# Binding a charged site on a citrate lyase subunit beta-like protein

This site on the citrate lyase subunit beta-like protein from Burkholderiales mixes acidic loops, basic side chains and nonpolar patches. A binder has to cover the nonpolar surface without stranding the charged groups beside it, which lose contact with water as the interface closes. The design examined here is a 77-residue helical minibinder. All structures and outcomes below come from computation, not from measured binding.

Target sequence: MTTTAIARSYLFVPANRPERFAKAHASGADRVILDLEDAVSEGDKDRARQLLADYLAAGGTGLVRINATQTRWFEDDVRACLKPGVQGVVLPKAESAAQIAEVVRHLPPEVKVLPLIETAAGMTNVAEIAAAPGVERLIFGTVDFRTELGIEGDDQELLFFRSMLVLASRAAGIAAPVDGVTVSISDVDELRAASTRGRRLGFGAKLCIHPAQVAEVNTAYRPTEAQLAWAQRVIDGAKSSSGAFQLDGEMVDAPVIARAADLLRQAGRATS

Starting binder: SIEEIVEEFYDIIEDTDEPEVEEELKEKFPEYFGISALLYVANYYWYKDNPDFDDEDREKAIEDIENYLKELYEKLQ

This is the structural model for those sequences.
């Protein structure tokens, strides 16, 4: 498995429960999100931040979901993300490029932001958010989004919004977005259906709330063998050519090579 | 009382088949229902019947639910 693989699964773990961190990393999840926000009560957020800081100081790694920009915890949360081992910052209730800039201002340049789009305002502004400097990937917060807009369903009812996220991500040249949670842990058929739907819509990953969900999500977002074989032929042809070339009677150029590299990274294959 | 709310919330997550927990919580506790409630239920299911965690870990998950409900109860007053 190469370090260039694009992440397929993002597993939430509350930052105030460090006994779960090693298990989360061992679950097979491609990314672990250490959560200071909705999984941690307000009375425990300062303690959770200290436990997170202790974990990072001991060599721990992960993404960190901080509290939103308008909360009293925001500045301290962002400062806690200056530690080595922080792979990126998930910003909840992202609504503007200005909020992204506020987070980025505190971070080392290599630490990217993953905006969580979960409000009507955030969805309305999703193109500017996706294009903001320092953004790695959009995440769809479907539960809070449905609640704010009064939407009861999680399928066809969200199609327009899921498509907007995919479009905005491609237009900004960032990774395909991360789909929202499936709330049921035990209903494997529901999880499989939701994961397949997201992949078919152009999502590249999905949020998980329990390790039992990880393997199914990873499977759903794995490229097919036919896609991998095509991608490998594209990369091999690019190594043999000093410019555009033909494969199967079709021109292969920079965008095609980039797509092939993405597919191989998703599968964890080398793209030398 | 808050004690009764906490007890009934816990009884639902213990006695209700996991796929139906969301609907039961929405029906019984519409004022307390939301993504945070669902995350705390998921946190409980990390520990439930899992030999990799001890009773102290399970008690922490219950404490998290109690703290969430108490905070929300105070806000709704």
């Amino acid at each position: 498995m190469t370090t260039t693989a694009i992440a397929r699964s993002y597993l939430f773990v509350p930052a105030n429960r460090p006994e779960r961190f090693a298990k989360a990393h061992a679950s097979g999840a491609d990314r672990v999100i250490l959560d200071l926000e909705d999984a941690v009560s307000e009375g425990d957020k300062d303690r959770a931040r200290q436990l997170l800081a202790d974990y990072l100081a001991a060599g721990g790694t992960g993404l960190v979901r901080i509290n939103a920009t308008q909360t009293r915890w925001f500045e301290d949360d962002v400062r806690a993300c200056l530690k080595p081992g922080v792979q990126g910052v998930v910003l909840p209730k992202a609504e503007s490029a200005a909020q992204i800039a506020e987070v980025v201002r505190h971070l080392p340049p290599e630490v990217k932001v993953l905006p969580l789009i979960e409000t009507a305002a955030g969805m309305t502004n999703v193109a500017e958010i996706a294009a903001a400097p320092g953004v790695e990937r959009l995440i769809f917060g479907t539960v809070d989004f449905r609640t704010e807009l009064g939407i009861e369903g999680d399928d066809q009812e969200l199609l327009f919004f899921r498509s907007m996220l995919v479009l905005a991500s491609r237009a900004a040249g960032i990774a395909a977005p991360v789909d929202g949670v499936t709330v049921s842990i035990s209903d494997v058929d529901e999880l499989r259906a939701a994961s397949t739907r997201g992949r078919r819509l152009g999502f590249g990953a999905k949020l998980c709330i329990h390790p039992a969900q990880v393997a199914e999500v990873n499977t759903a977002y794995r490229p097919t063998e036919a896609q991998l074989a095509w991608a490998q032929r594209v990369i091999d042809g690019a190594k043999s050519s000093s410019g555009a070339f033909q494969l199967d009677g079709e021109m292969v150029d920079a965008p095609v090579i980039a797509r092939a590299a993405d597919l191989l990274r998703q599968a964890g294959r080398a793209t030398s | 009382s808050i004690e009764e709310i906490v007890e009934e919330f816990y009884d639902i997550i213990e006695d209700t088949d996991e796929p139906e927990v969301e609907e039961e919580l929405k029906e019984k506790f519409p004022e307390y229902f939301g993504i945070s409630a669902l995350l705390y239920v998921a946190n409980y299911y990390w520990y439930k019947d899992n030999p990799d965690f001890d009773d102290e870990d399970r008690e922490k998950a219950i404490e998290d639910i109690e703290n969430y409900l108490k905070e929300l109860y105070e806000k709704l007053q």

Each step is compared with the working design, the best sequence up to that point.

## The third helix and its neighbors

Step 1 puts aspartate in place of the binder's Tyr45 and glutamate in place of Tyr47, which likely makes it a much looser binder. Tyr45 lies against target Ile185, while Tyr47 rests on target Arg20 and hydrogen-bonds to Glu19. The variant cannot be placed reliably. Plausibly, carboxylates are poor substitutes for the rings, particularly beside an acidic target residue.

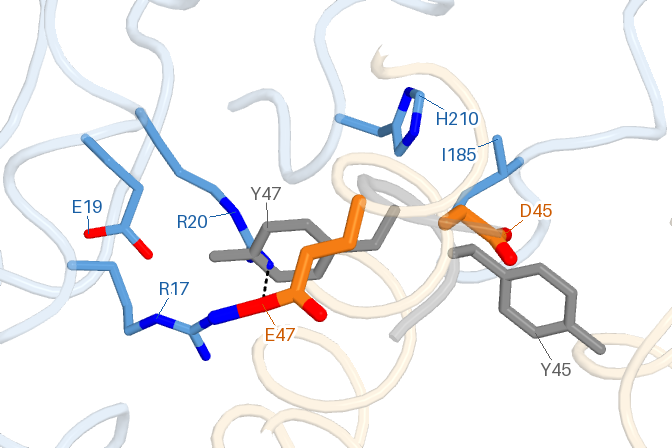
Glutamate replaces Tyr47 and aspartate replaces Tyr45 near target Glu19, Arg20, Ile185 and His210, with old side chains gray, new ones orange and target residues blue. Here and below, any dashes link polar atoms that lie close in one sampled model; the text goes by what most predictions agree on, which may be fewer bonds.

Step 2, glutamine in place of Tyr47 and lysine in place of Glu71, probably gives a far worse binder. The ring over target Arg20 is removed again, along with a carboxylate that accepts hydrogen bonds from the backbone of target Glu42 and Gly43. Lysine cannot accept such bonds. No dependable binding mode emerges, and either replacement could be responsible.

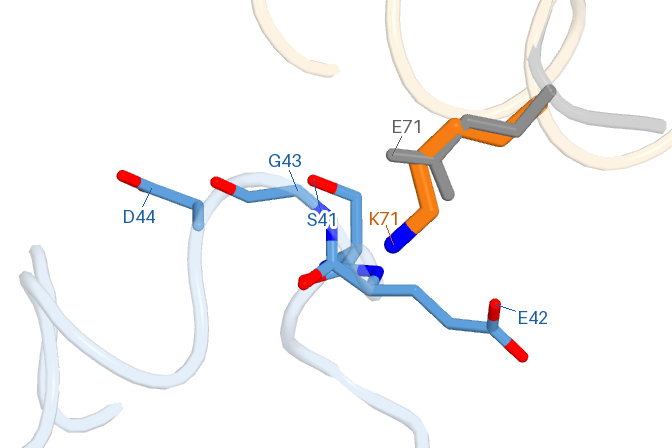
Lysine replaces Glu71 near target Ser41, Glu42, Gly43 and Asp44, with the variant laid onto the earlier design's pose.

For step 3, methionine in place of Ile35 and threonine in place of Phe53, the result is likely worse binding. Isoleucine touches target Val143 and Asp144, and methionine reaches further, to Phe12, Asp38 and Val181. Threonine, however, keeps none of phenylalanine's contacts with target Glu19, Arg20 and Lys23, and binder Trp46 loses its hold on target Val13 and the Ile209 backbone. These losses may outweigh the added reach.

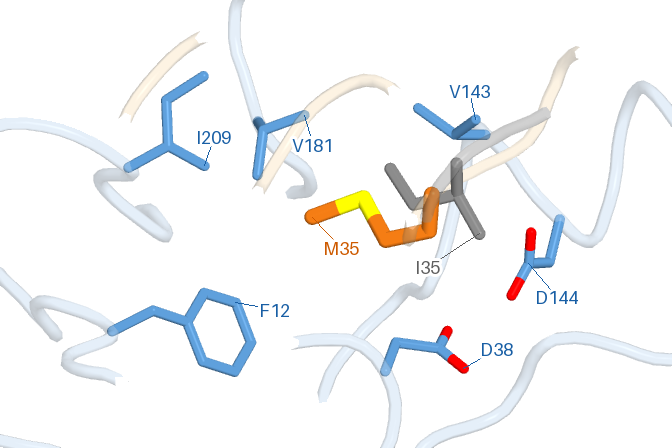
Methionine replaces Ile35 among target Phe12, Asp38, Val143, Asp144 and Val181.

In step 4, with alanine in place of Leu38 and glutamate in place of Lys75, the predicted call is worse. Alanine still touches target Val183, but offers less nonpolar surface. Glu75 turns a salt bridge with target Glu42 into a meeting of like charges. Both could contribute.

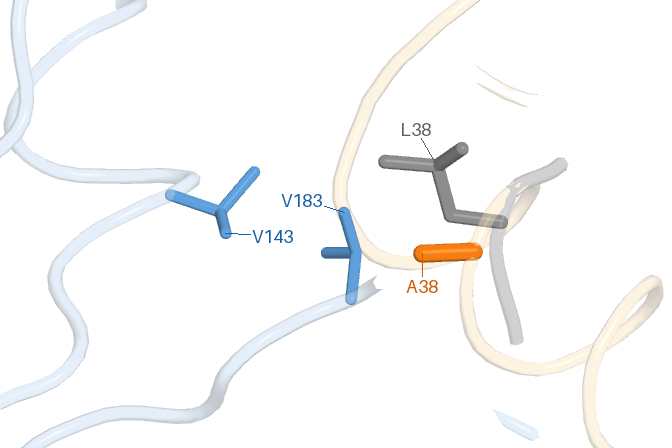
Alanine replaces Leu38 near target Val143 and Val183.

Step 5 puts leucine in place of Ala42 and arginine in place of Lys60, and the predicted effect on binding is strongly detrimental. Alanine's methyl group sits against target Ile209, where leucine may not fit. Lys60 lies along target Arg17, so arginine keeps a positive charge beside another. The variant's position on the target is uncertain, leaving both explanations open.

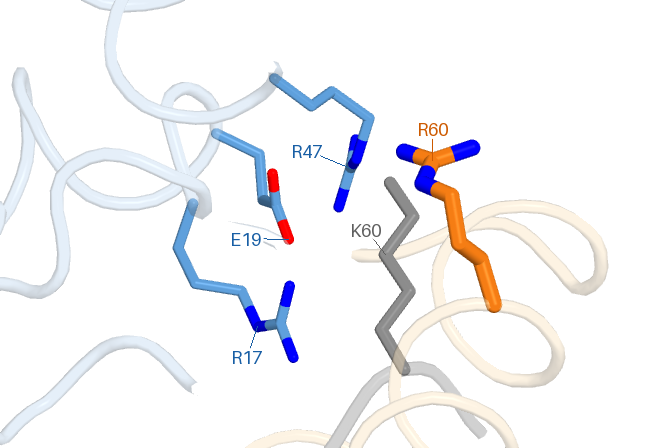
Arginine replaces Lys60 near target Arg17, Glu19 and Arg47.

## The fourth helix and the edge at target Arg17

Step 6, tyrosine in place of Asp57 and glutamate in place of Asp64, likely makes the binder much looser. Asp57 sits close to the like charge of target Glu19, and Asp64 forms a salt bridge with target Arg17 while lying near Asp44. Both new side chains are larger and may disturb this edge, but without a trustworthy complex the cause is unclear.

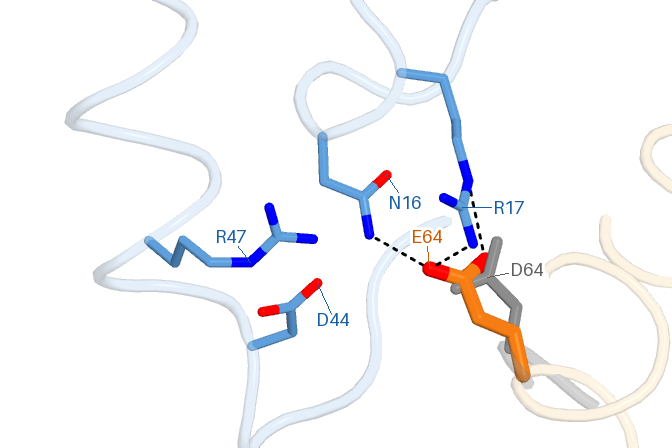
Glutamate replaces Asp64 near target Asn16, Arg17, Asp44 and Arg47.

Step 7, lysine in place of the binder's Glu23 and leucine in place of Lys60, probably yields a better binder. Position 23 has no lasting target contact with either residue. Leu60 keeps the backbone hydrogen bond to target Arg17 but no longer rests against it. Removing a positive charge beside that arginine may help, though the contacts alone do not explain the gain. Both replacements enter the working design.

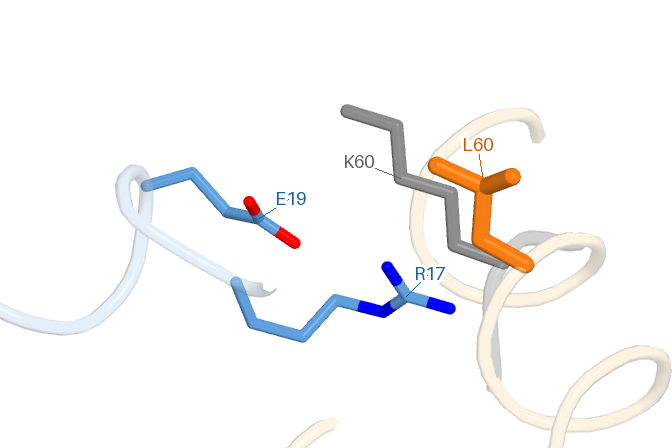
Leucine replaces Lys60 near target Arg17 and Glu19.

## The target loops around Ile185, Asp38 and Ser41

For step 8, serine in place of both Glu18 and Phe53, the short answer is likely much worse binding. Glu18 hydrogen-bonds to target Ser184 and Ser186 and to the backbone of Ile185 and Ser186, whereas the shorter serine only grazes Val183 and Ser184. Ser53 gives up the ring's contacts around target Arg20. A new salt bridge from binder Asp57 to target Lys23 apparently cannot offset losses at both sites.

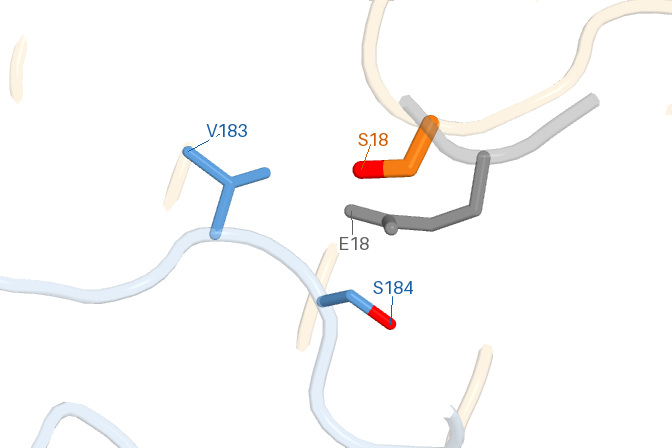
Serine replaces Glu18 near target Val183 and Ser184, with the old binder laid onto the new pose.

With glutamate in place of Leu39 and serine in place of Ala42, step 9 is predicted to be far worse. Leucine covers target Asp38 and Ala39, and alanine meets target Ile209. The variant has no well-defined placement. Putting an acid against an aspartate and a hydroxyl against a hydrocarbon could each be costly.

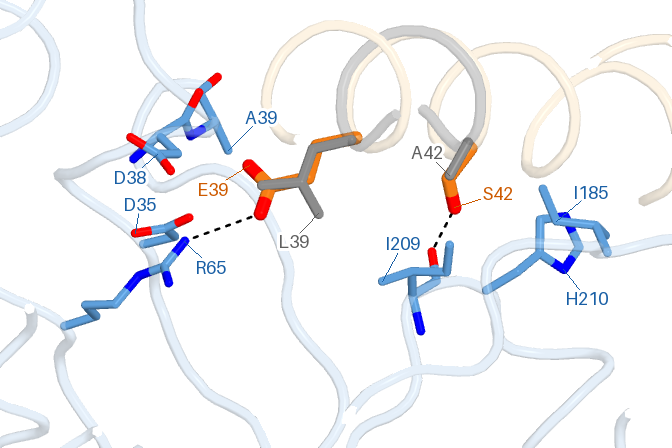
Glutamate replaces Leu39 and serine replaces Ala42 near target Asp38, Ala39, Arg65 and Ile209.

Step 10 puts arginine in place of Ile35 and tyrosine in place of Lys75, with a detrimental predicted effect on binding. Isoleucine contacts target Asp38, Val143 and Asp144, but arginine only brushes Val143, despite the acids on offer. Tyr75 forfeits the salt bridge to target Glu42, and binder Ser36 loses its bond to the target Asp38 backbone.

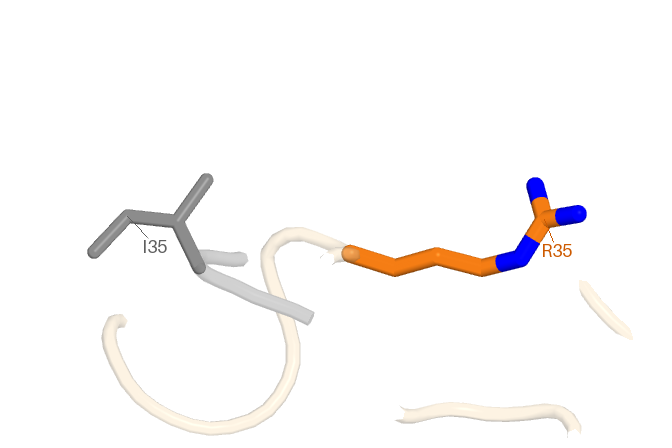
Arginine replaces Ile35, with the old binder laid onto the new pose and no target residue close enough to be drawn.

Step 11, aspartate in place of Asn50 and lysine in place of Asn67, likely makes the binder tighter. Neither asparagine engages the target steadily. Asp50 now forms a salt bridge with target Lys23, and Lys67 forms one with target Asp44 while resting on Ser41. Binder Asp49 also gains a hydrogen bond to target His210, although Leu60 loses its bond to target Arg17. Charge pairing at the rim is the probable benefit, and both replacements are carried forward.

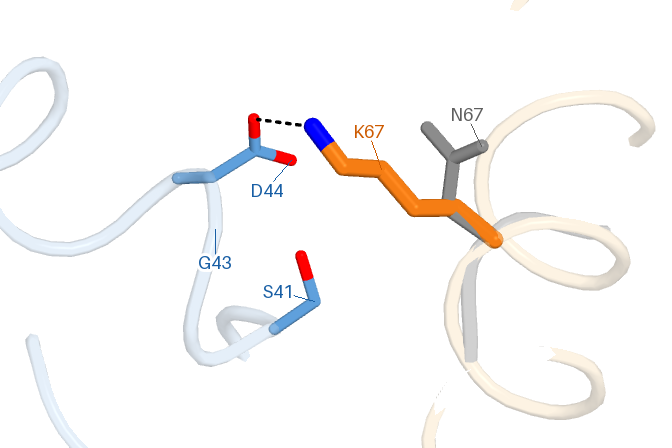
Lysine replaces Asn67 near target Ser41, Gly43 and Asp44.

Step 12, glutamate in place of Ile35 and arginine in place of Tyr40, probably gives a better binder. Glu35 retains isoleucine's contacts with target Asp38 and Val143 and adds a salt bridge to Arg65, though it lies near the like charges of target Glu37, Asp38, Glu118 and Asp144. Arg40 trades tyrosine's contacts with target Ala39 and Val40 for hydrogen bonds to Ser41 and the Asp38 backbone. The new polar contacts may outweigh the repulsion, but neither replacement is tested alone. The working design takes both.

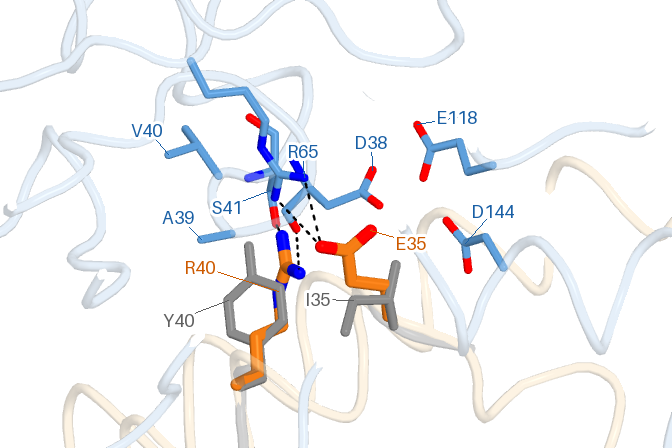
Glutamate replaces Ile35 and arginine replaces Tyr40 near target Asp38, Ser41, Arg65, Glu118 and Asp144.

## The third helix across target Ile209 and Ser41

For step 13, glycine in place of Ala42 and lysine in place of Tyr45, the upshot is likely much worse binding. Without a methyl group, position 42 only skims target Ile209, and glycine may also destabilize the helix. Lys45 still meets target Ile185, but the backbone hydrogen bond to target His210 disappears.

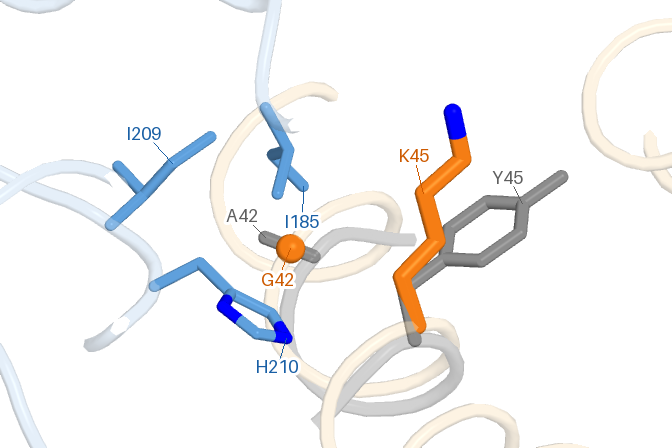
Glycine replaces Ala42 and lysine replaces Tyr45 near target Ile185, Ile209 and His210.

In step 14, with glycine in place of Ala42 and glutamate in place of Asp57, the predicted call is far worse. Position 57 remains an acid beside target Glu19, now touching it. Binder residues 42 and 38 both lose target Ile209, and Asp49 loses target His210. Since the acid changes little, glycine is the likelier cause.

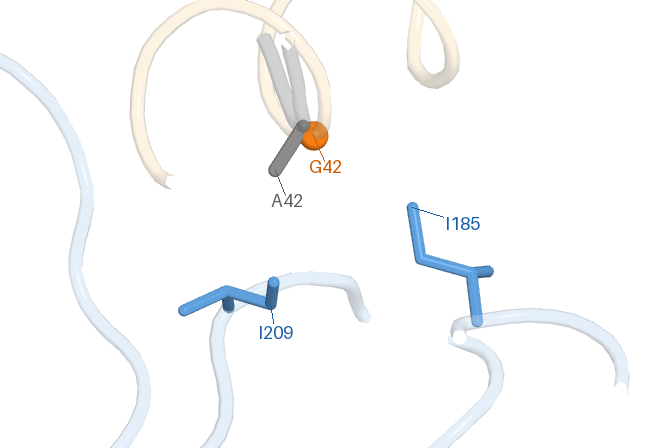
Glycine replaces Ala42 near target Ile185 and Ile209.

Step 15 pairs glycine in place of Ala42 with histidine in place of Asn43, and the predicted effect is strongly detrimental. Histidine preserves asparagine's hydrogen bond to target Arg20 and adds contact with Pro14. Yet the same losses at target Ile209 and His210 recur, again pointing toward glycine without isolating it.

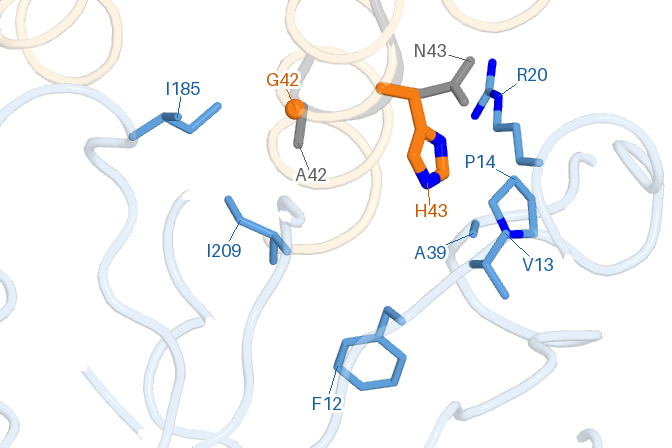
Histidine replaces Asn43 and glycine replaces Ala42 near target Pro14, Arg20, Ile185 and Ile209.

Step 16, alanine in place of Arg40 and arginine in place of Lys75, likely makes the binder looser. Arg75 maintains the salt bridge with target Glu42. Alanine cannot make arginine's hydrogen bonds to target Asp38 and Ser41, which probably accounts for the decline, and binder Asp49 also lets go of target His210.

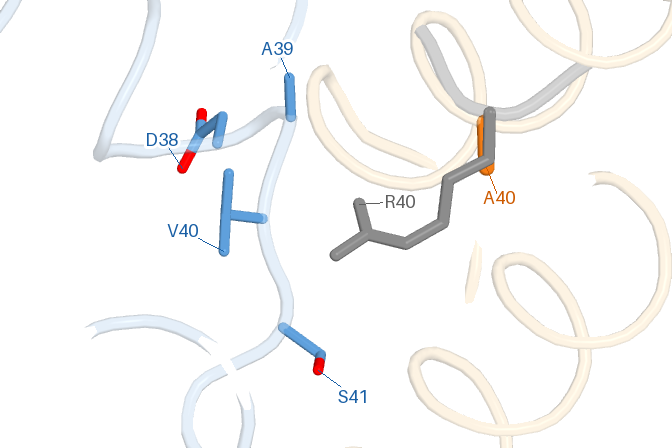
Alanine replaces Arg40 near target Asp38, Ala39, Val40 and Ser41.

Step 17, serine in place of Ala42 and isoleucine in place of Tyr45, probably gives a much worse binder. Serine keeps alanine's contact with target Ile209 and adds a hydrogen bond to its backbone. Ile45 still touches target Ile185 but lacks the backbone bond to His210, and binder Glu18 comes away from target Ile185. A small shift of the helix might explain these losses, and either replacement could cause it.

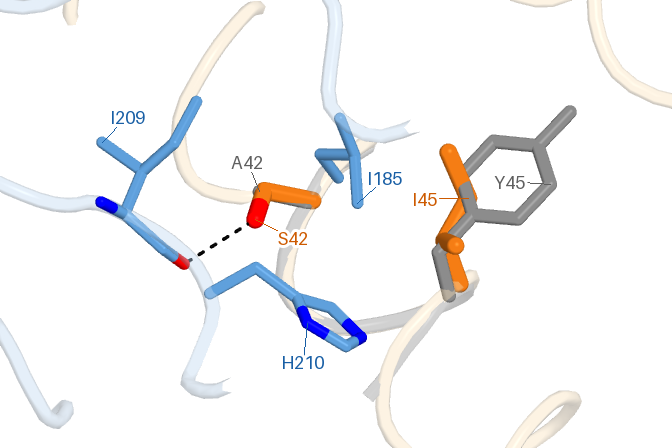
Serine replaces Ala42 and isoleucine replaces Tyr45 near target Ile185, Ile209 and His210.

## The whole interface

The best design is the one from step 12, carrying Lys23, Glu35, Arg40, Asp50, Leu60 and Lys67. Its interface is confidently modelled, and it is predicted to bind far better than the start.

Final binder: SIEEIVEEFYDIIEDTDEPEVEKELKEKFPEYFGESALLRVANYYWYKDDPDFDDEDRELAIEDIEKYLKELYEKLQ

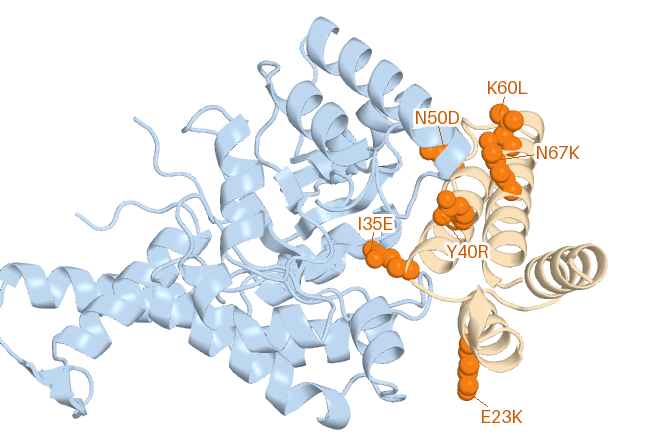
The final complex, with the target pale blue, the binder pale orange and side chains that differ from the start as orange spheres.

Because replacements come in pairs, preferences at single positions are inferences. The predictions favor a largely nonpolar center on the binder's third helix, with Leu38, Leu39 and a small Ala42 against target Ile209, and Tyr45 on target Ile185. Binder Trp46, never varied, spans target Leu11, Arg20 and Pro211, while the rings of Tyr47 and Phe53 cover Arg20.

Around this center, they favor side chains matched to specific polar partners. Binder Glu18 and Glu71 bond to target backbone, Glu35 pairs with target Arg65, and Arg40 reaches target Asp38 and Ser41. At the rim, binder Asp50 suits target Lys23, and positive charges at 67 and 75 suit target Asp44 and Glu42. Neutral leucine appears preferable at 60, beside target Arg17.

The predictions argue against enlarging Ala42, making it polar or trimming it to glycine. They also disfavor giving up the rings at 45, 47 and 53, shortening Glu18 or Arg40, and introducing arginine at 35 or an acid at 39 or 75.